# Nanobody substitutions against a Jannaschia fasciclin-repeat protein

A loop arginine, offering both a positive charge and a backbone for hydrogen bonding, is the most distinctive residue of this site. The target is a putative surface protein with fasciclin (FAS1) repeats from Jannaschia, possibly a single domain of it, and the binder is a 118-residue nanobody. All structures and effects described here come from computation rather than experiment.

Target sequence: MTLKALGAELCLATPTSAASLAELVRADARLSLLAAALDAAGLTGTIAQEGRFTVYAPTDDAFAALRPGLFEALLAAENRAQLTELLRYHLDDRVLTTRDLPNRVIRVQTLLDKSRICLERRGDGMVVIDANGGMAQVTEADIRADNGVLHVIDRVLVPGGIPVCEDLAD

Starting nanobody: EVQLQESGGGLVQAGGSLRLSCAASGSVSSTDIMGWYRQAPGKQREVVAVIIFGGLLLYVDSVKGRFTISRDNAKNTVYLQMNSLKPEDTAVYYCNVAKDLQADSAEWGKGTLVTVSS

This is the structural model for those sequences.
């Protein structure tokens, strides 16, 4: 055994990776409700595993803006399926950074089956547009993890049909 | 603008049933989020049931298995079937419609009183 020197405590390879998306969400004080929701839905392991993911992360303020009692109802065990679908709508199994965005609106898939969001560059910023035309501003983009990228958003995304992104301009 | 009209409230004995209706007029889409809230005397308005994500149903724990929300898109009407009613279900029931889950985007009805006697 090459570890015969373990009497000298241990031999470790140096880590080559940063924190996972799960670790970043848990560590960010703005994202405590998202962390709790992911745990309740059983999705924390999904964004902890090796892979390539994007997380659109609503802040605690974004959850606080929901209709009264709605977030508490979503956390109830009986509503876990609905919570899971809501949270999967905020996830993508690809890495999508702001540098990956063309200078036009694009429609991309999420981890919620048959769902889409639209991504639009707006000046130096970016918005995420949900199936119902709700616009979430990305307040901090491109936070890197070892398994993907985190974008902090100011609004909870609402699933629905496939969005018509072109109809959101006046 | 959306206008909401609730009906079907009334007095019922514990264990009984009521069916609430909420007719929406104006610009209402089949993808709009519709729901029922209630407010008991001295309490804050609380969620009862919501149709979200184009048909997914969300219920507060205290009514699960007893209440059923449904929607007739052709009539722009949402219903709340309330079975096995308890005195603690006594409240004014409000219907709402919204484009999203945010508090400030919802349109509310005037409410219908449900009284459950013991």
């Amino acid at each position: 055994m090459t570890l015969k020197a373990l009497g000298a405590e241990l031999c470790l390879a140096t880590p080559t990776s940063a924190a996972s998306l799960a670790e970043l969400v848990r560590a960010d004080a703005r994202l405590s409700l998202l962390a709790a929701a992911l745990d309740a839905a059983g999705l924390t392991g999904t964004i902890a595993q090796e892979g390539r993911f994007t997380v659109y992360a609503p802040t605690d303020d974004a959850f606080a803006a929901l209709r009264p009692g709605l977030f508490e109802a979503l956390l109830a065990a009986e509503n876990r399926a609905q919570l899971t679908e809501l949270l999967r709508y905020h996830l993508d199994d690809r890495v999508l950074t702001t540098r990956d965005l063309p200078n036009r609106v694009i429609r991309v898939q999420t981890l919620l089956d048959k769902s889409r969001i639209c991504l639009e560059r707006r000046g130096d910023g970016m918005v995420v547009i949900d199936a119902n035309g709700g616009m979430a501003q990305v307040t901090e983009a491109d936070i890197r993890a070892d398994n993907g990228v985190l974008h902090v958003i100011d609004r909870v995304l609402v699933p629905g049909g496939i969005p018509v992104c072109e109809d959101l301009a006046d | 603008e959306v206008q909401l009209q609730e009906s079907g409230g009334g007095l019922v004995q514990a264990g009984g049933s009521l069916r609430l209706s909420c007719a929406a007029s104006g610009s209402v889409s089949s993808t709009d989020i519709m729901g029922w809230y209630r407010q008991a005397p001295g309490k804050q308005r609380e969620v009862v049931a919501v149709i979200i994500f184009g048909g997914l149903l969300l219920y507060v724990d205290s009514v699960k298995g007893r209440f059923t929300i449904s929607r007739d898109n052709a009539k722009n009407t949402v219903y709340l079937q309330m079975n096995s009613l308890k005195p603690e279900d006594t409240a004014v029931y409000y219907c709402n419609v919204a484009k999203d889950l945010q508090a400030d985007s919802a349109e509310w009805g005037k409410g219908t009183l449900v009284t459950v006697s013991s």

Numbering is sequential along each chain and follows no antibody scheme. Initially, the binder's CDR3 runs alongside target Ala65 and Arg67, while its CDR2 meets a helical surface that includes target Leu74, Gln82, Glu85 and Leu86. Each candidate is compared with the baseline, the best design at that point.

## G54R+Q102H

Once G54R+Q102H is made, the predicted interaction with the target is greatly strengthened. In CDR2, Gly54 has no lasting contact, whereas Arg54 forms a salt bridge with target Glu85, lies against Leu112 and hydrogen-bonds to the Asp113 backbone. In CDR3, Gln102 rests against target Ala65 and Arg155. His102 instead fits among Leu66, Arg155 and Val156, with hydrogen bonds to Arg155, the Val156 backbone and, through its own backbone, Arg67.

Both substitutions add plausible polar anchors, but their contributions cannot be separated here. The pair becomes the baseline.

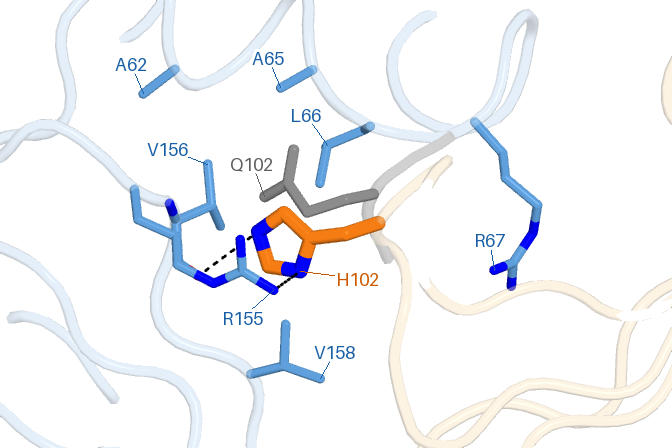
Q102H near target Leu66, Arg67, Arg155 and Val156, with the old side chain gray, the new one orange and target residues blue. In every panel, a dashed line is a polar contact in that particular model; the discussion ignores those that don't recur across predictions.

## R54K

In silico, R54K should lower affinity sharply. Lysine keeps the positive charge but holds none of the contacts that Arg54 makes with target Glu85, Leu112 and Asp113. Charge alone therefore seems insufficient: arginine's longer reach and broad guanidinium group probably let it engage a carboxylate and a backbone together. Arg54 is retained.

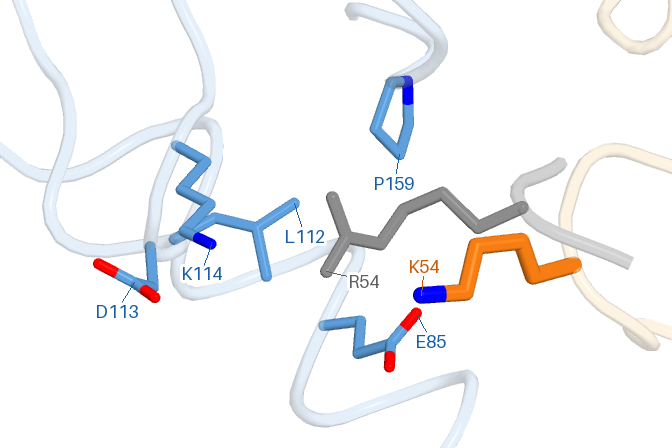
R54K beside target Glu85, Leu112 and Asp113.

## L57Y+K99R

L57Y+K99R, compared with the baseline, is predicted to reduce affinity greatly. Binder residue 57, in CDR2, hydrogen-bonds to target Gln82 through its backbone as either leucine or tyrosine. Residue 99, in CDR3, only grazes target Asn132 as either lysine or arginine. Some hydrogen bonds to target Arg67 disappear elsewhere, but the local contacts do not explain the decline or single out either substitution. Neither is kept.

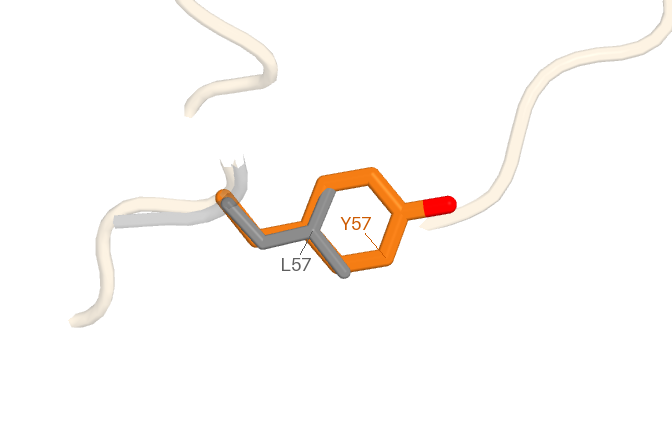
L57Y, with no target residue near enough to be drawn.

## L58A

In this model, L58A appears to leave the nanobody much worse at binding the target. Leu58 of CDR2 lies across target Ala73, Leu74 and Asn79, while alanine only brushes Leu74, Asn79 and Gln82. A methyl group is presumably too small to cover this largely nonpolar patch. The baseline keeps Leu58.

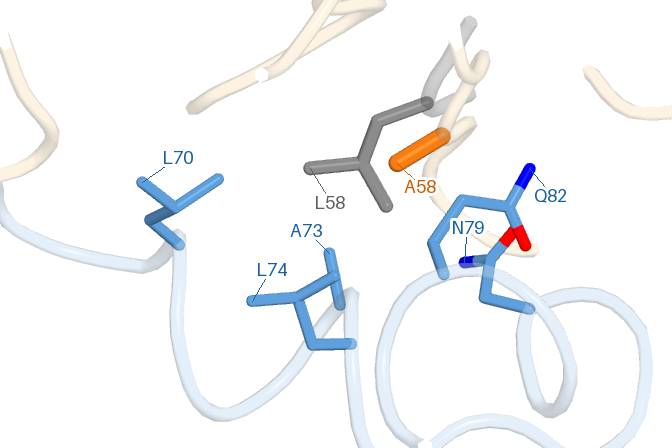
L58A facing target Leu70, Ala73, Leu74, Asn79 and Gln82.

## L57Q+H102M

Binding is evaluated for L57Q+H102M, which is predicted to hurt it. Binder Gln57 preserves the backbone hydrogen bond to target Gln82. Met102 occupies much the same place as histidine, but lacks its hydrogen bonds to target Arg155 and the Val156 backbone. Replacing a polar ring with a largely nonpolar chain is a plausible cause, although L57Q may also contribute. The pair is discarded.

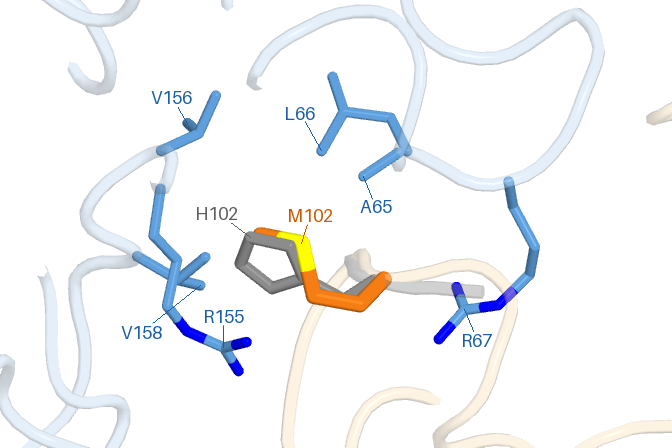
H102M among target Ala65, Leu66, Arg155 and Val156.

## L56D

With L56D in place, the modelled interaction is undermined. Leu56 of CDR2 rests against target Gln82 and Glu85. Aspartate still touches Gln82 but brings a negative charge close to Glu85, and the salt bridge from binder Arg54 to that glutamate is lost. Repulsion probably disturbs the neighboring charge pair, and Leu56 stays.

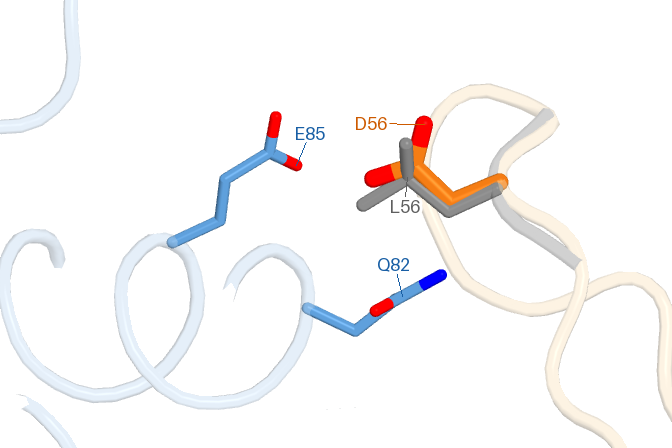
L56D next to target Gln82 and Glu85.

## K99L

According to the calculations, K99L should lower affinity. Lysine and leucine both make only marginal contact with target Asn132, so the contacts offer no explanation. An effect on CDR3 shape or overall charge is possible but unestablished. The baseline is unchanged.

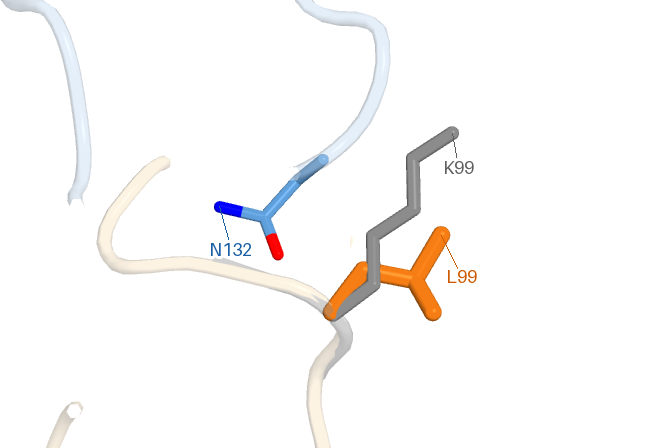
K99L near target Asn132.

## I33E

Relative to the baseline, I33E is predicted to enhance affinity. Ile33 of CDR1 scarcely reaches target Arg67, whereas glutamate forms a salt bridge with it. Meanwhile, binder Tyr37 shifts its hydrogen bond from Arg67 to the target's Pro68 backbone, and binder Phe53 gains contact with Val158. The new charge pair is the likeliest source of the gain. I33E joins G54R+Q102H in the baseline.

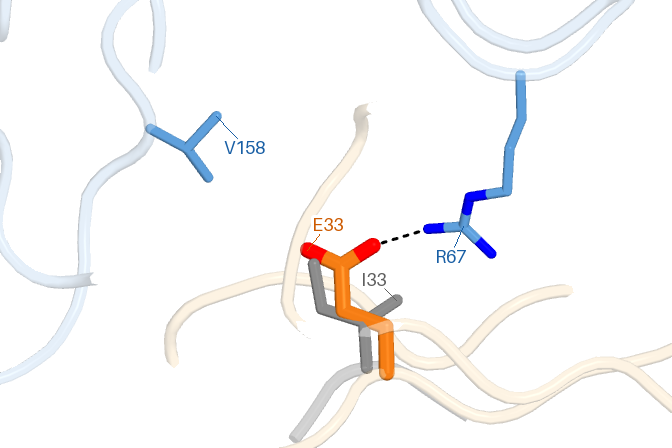
I33E alongside target Arg67 and Val158.

## R54Q+L57M

R54Q+L57M appears to leave the modelled nanobody worse at binding. Gln54 touches target Gly160 but gives up arginine's contacts with Glu85, Leu112, Asp113 and Pro159. Met57 maintains the backbone hydrogen bond to target Gln82. Loss of the arginine anchor would agree with the R54K result, though this candidate does not isolate it. Neither substitution is carried forward.

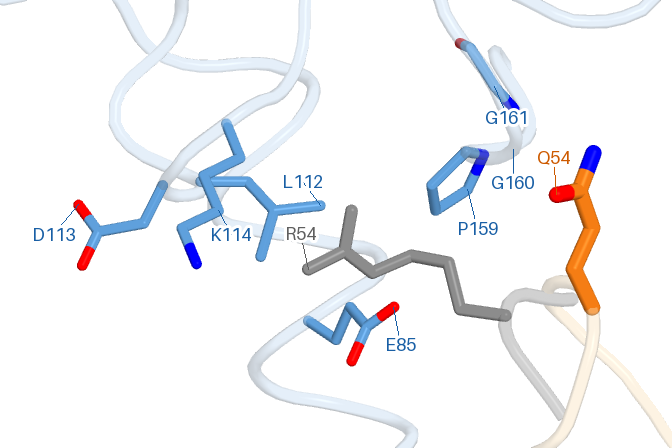
R54Q near target Glu85, Leu112, Asp113, Pro159 and Gly160.

## I52P

Evaluation of I52P indicates that it hurts predicted binding. Ile52 of CDR2 touches target Gln82, while proline has no persistent partner. The adjacent binder Phe53 also loses contact with target Leu86 and Val158, suggesting that proline's constrained backbone repositions the loop. Ile52 remains.

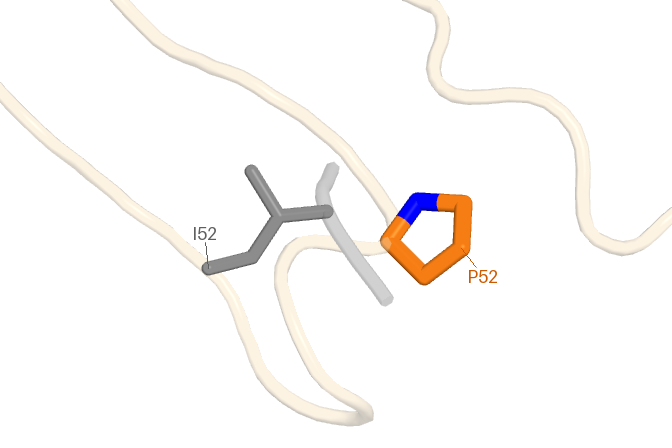
I52P, with the previous binder superimposed on the new pose and no target residue close enough to show.

## L101D

Once L101D is introduced, the computed interaction is severely weakened. Leu101 of CDR3 sits among target Leu70, Leu86 and Val158. Aspartate retains the Leu70 contact and the backbone pairing with Arg67, but loses Leu86 and Val158. Binder Arg54 also releases target Glu85, Leu112 and Asp113. A carboxylate is probably costly to bury in this hydrophobic hollow, and the disturbance seems to extend to CDR2. The baseline keeps Leu101.

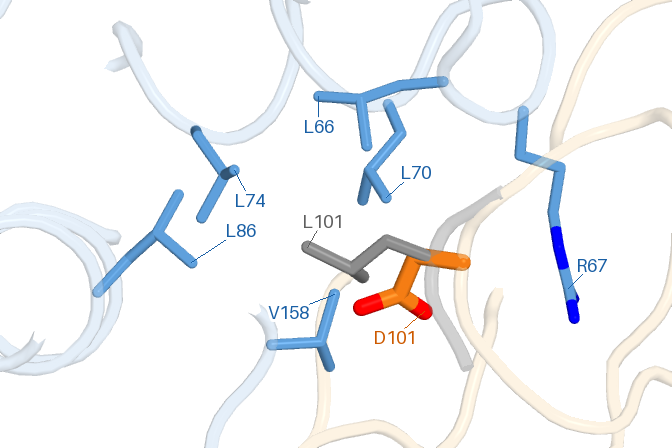
L101D among target Arg67, Leu70, Leu86 and Val158.

## F53Y

In silico, F53Y should not appreciably alter affinity. Phe53 of CDR2 contacts target Glu85, Leu86, Val158 and Pro159. Tyrosine keeps the nonpolar partners, loses Glu85 and adds a hydrogen bond to the Gln82 backbone. The shared aromatic ring appears to do most of the work, with no net return from the hydroxyl. Phe53 stays in the baseline.

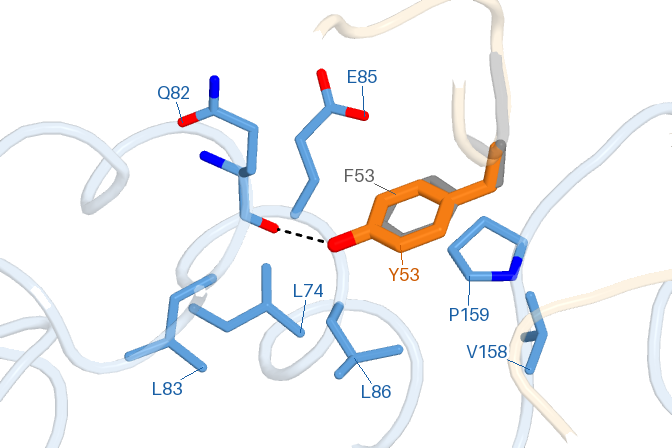
F53Y against target Gln82, Leu86, Val158 and Pro159.

## N96W+L101Q

Against the baseline, N96W+L101Q is expected to reduce affinity greatly. In CDR3, tryptophan replaces the hydrogen bond from Asn96 to target Arg67 with simple packing. Gln101 keeps its backbone bonds to Arg67 and its contact with Leu70 but, like aspartate, loses Leu86 and Val158. This fits a need for a nonpolar residue at binder position 101, although the bulky tryptophan may share responsibility. Both are set aside.

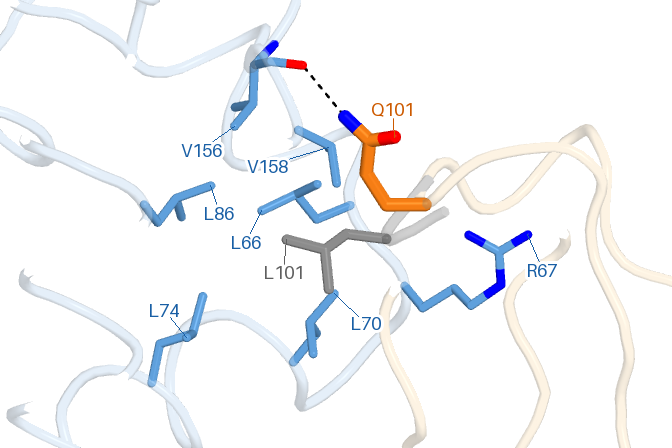
L101Q surrounded by target Arg67, Leu70, Leu86 and Val158.

## D104S

In this model, D104S appears to leave the nanobody no better or worse at binding. Asp104 of CDR3 forms a salt bridge with target Arg155, whereas serine makes no lasting contact. The bridge may be dispensable because binder Asp100 also pairs with Arg155. The baseline retains Asp104.

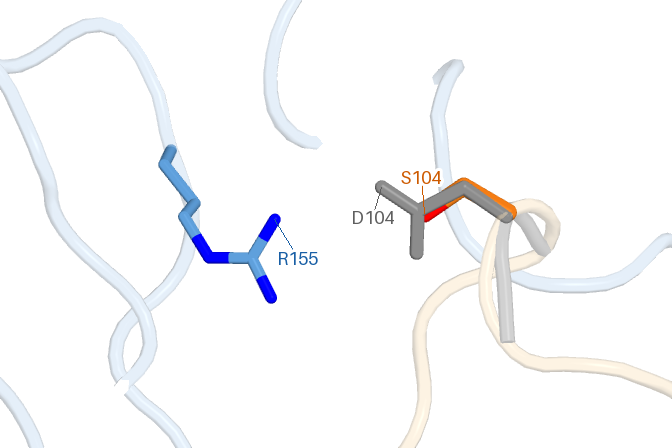
D104S beside target Arg155.

## F53L+L58A

Binding is evaluated for F53L+L58A, which is predicted to hurt it substantially. Of phenylalanine's target partners, Leu53 keeps only Pro159, and Ala58 withdraws from Ala73 and Leu74, merely grazing Asn79. Both changes shrink the nonpolar surface of CDR2. Because L58A alone already produces a large predicted loss, the cost of F53L is unresolved. Neither is adopted.

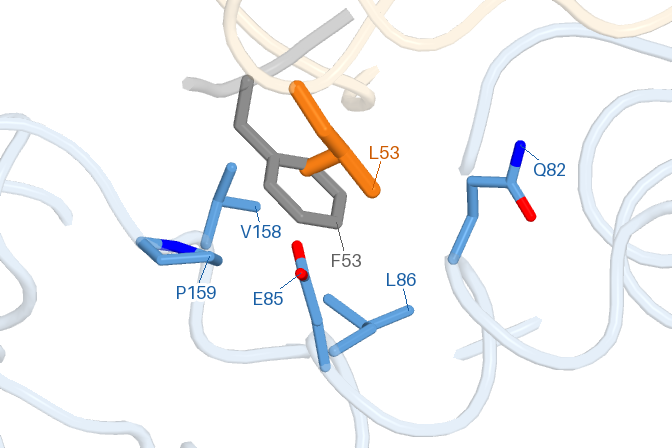
F53L near target Glu85, Leu86, Val158 and Pro159.

## I33E+G54R+Q102H

The best design overall carries I33E+G54R+Q102H. It is predicted to bind far better than the starting nanobody, and its interface is modelled with confidence.

Final nanobody: EVQLQESGGGLVQAGGSLRLSCAASGSVSSTDEMGWYRQAPGKQREVVAVIIFRGLLLYVDSVKGRFTISRDNAKNTVYLQMNSLKPEDTAVYYCNVAKDLHADSAEWGKGTLVTVSS

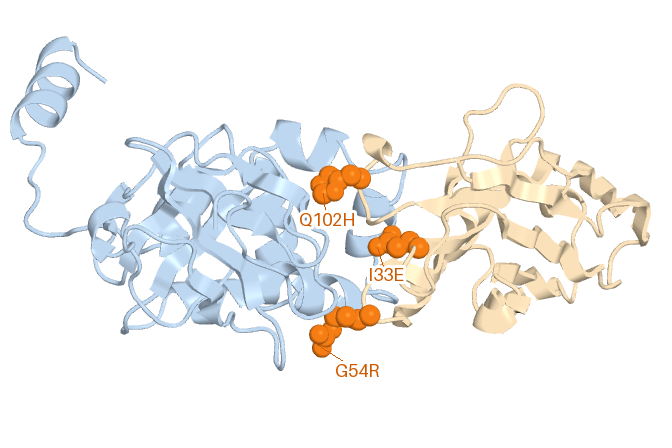
The final complex, with the target pale blue, the binder pale orange and side chains that differ from the start as orange spheres.

## What the predictions favor

The predictions favor a binder that covers the target's nonpolar patches and anchors their edges with well-placed polar groups. Binder Leu101 suits the hollow formed by target Leu70, Leu86 and Val158, and Leu58 covers Ala73 and Leu74. At position 53, either phenylalanine or tyrosine serves against Leu86, Val158 and Pro159.

Among the polar anchors, target Arg67 favors glutamate at binder position 33, and target Glu85 and the Asp113 backbone favor arginine at 54. Histidine at 102 appears suited to Arg155 and Val156, though it is never tested alone. The salt bridge from binder Asp104 appears optional.

In the binder, the models argue against lysine at 54, an acid at 56, alanine at 58, proline at 52, and aspartate or probably glutamine at 101. Leu57 and Lys99 are best left in place, since every candidate altering them has lower predicted affinity, even though their own contacts do not show why.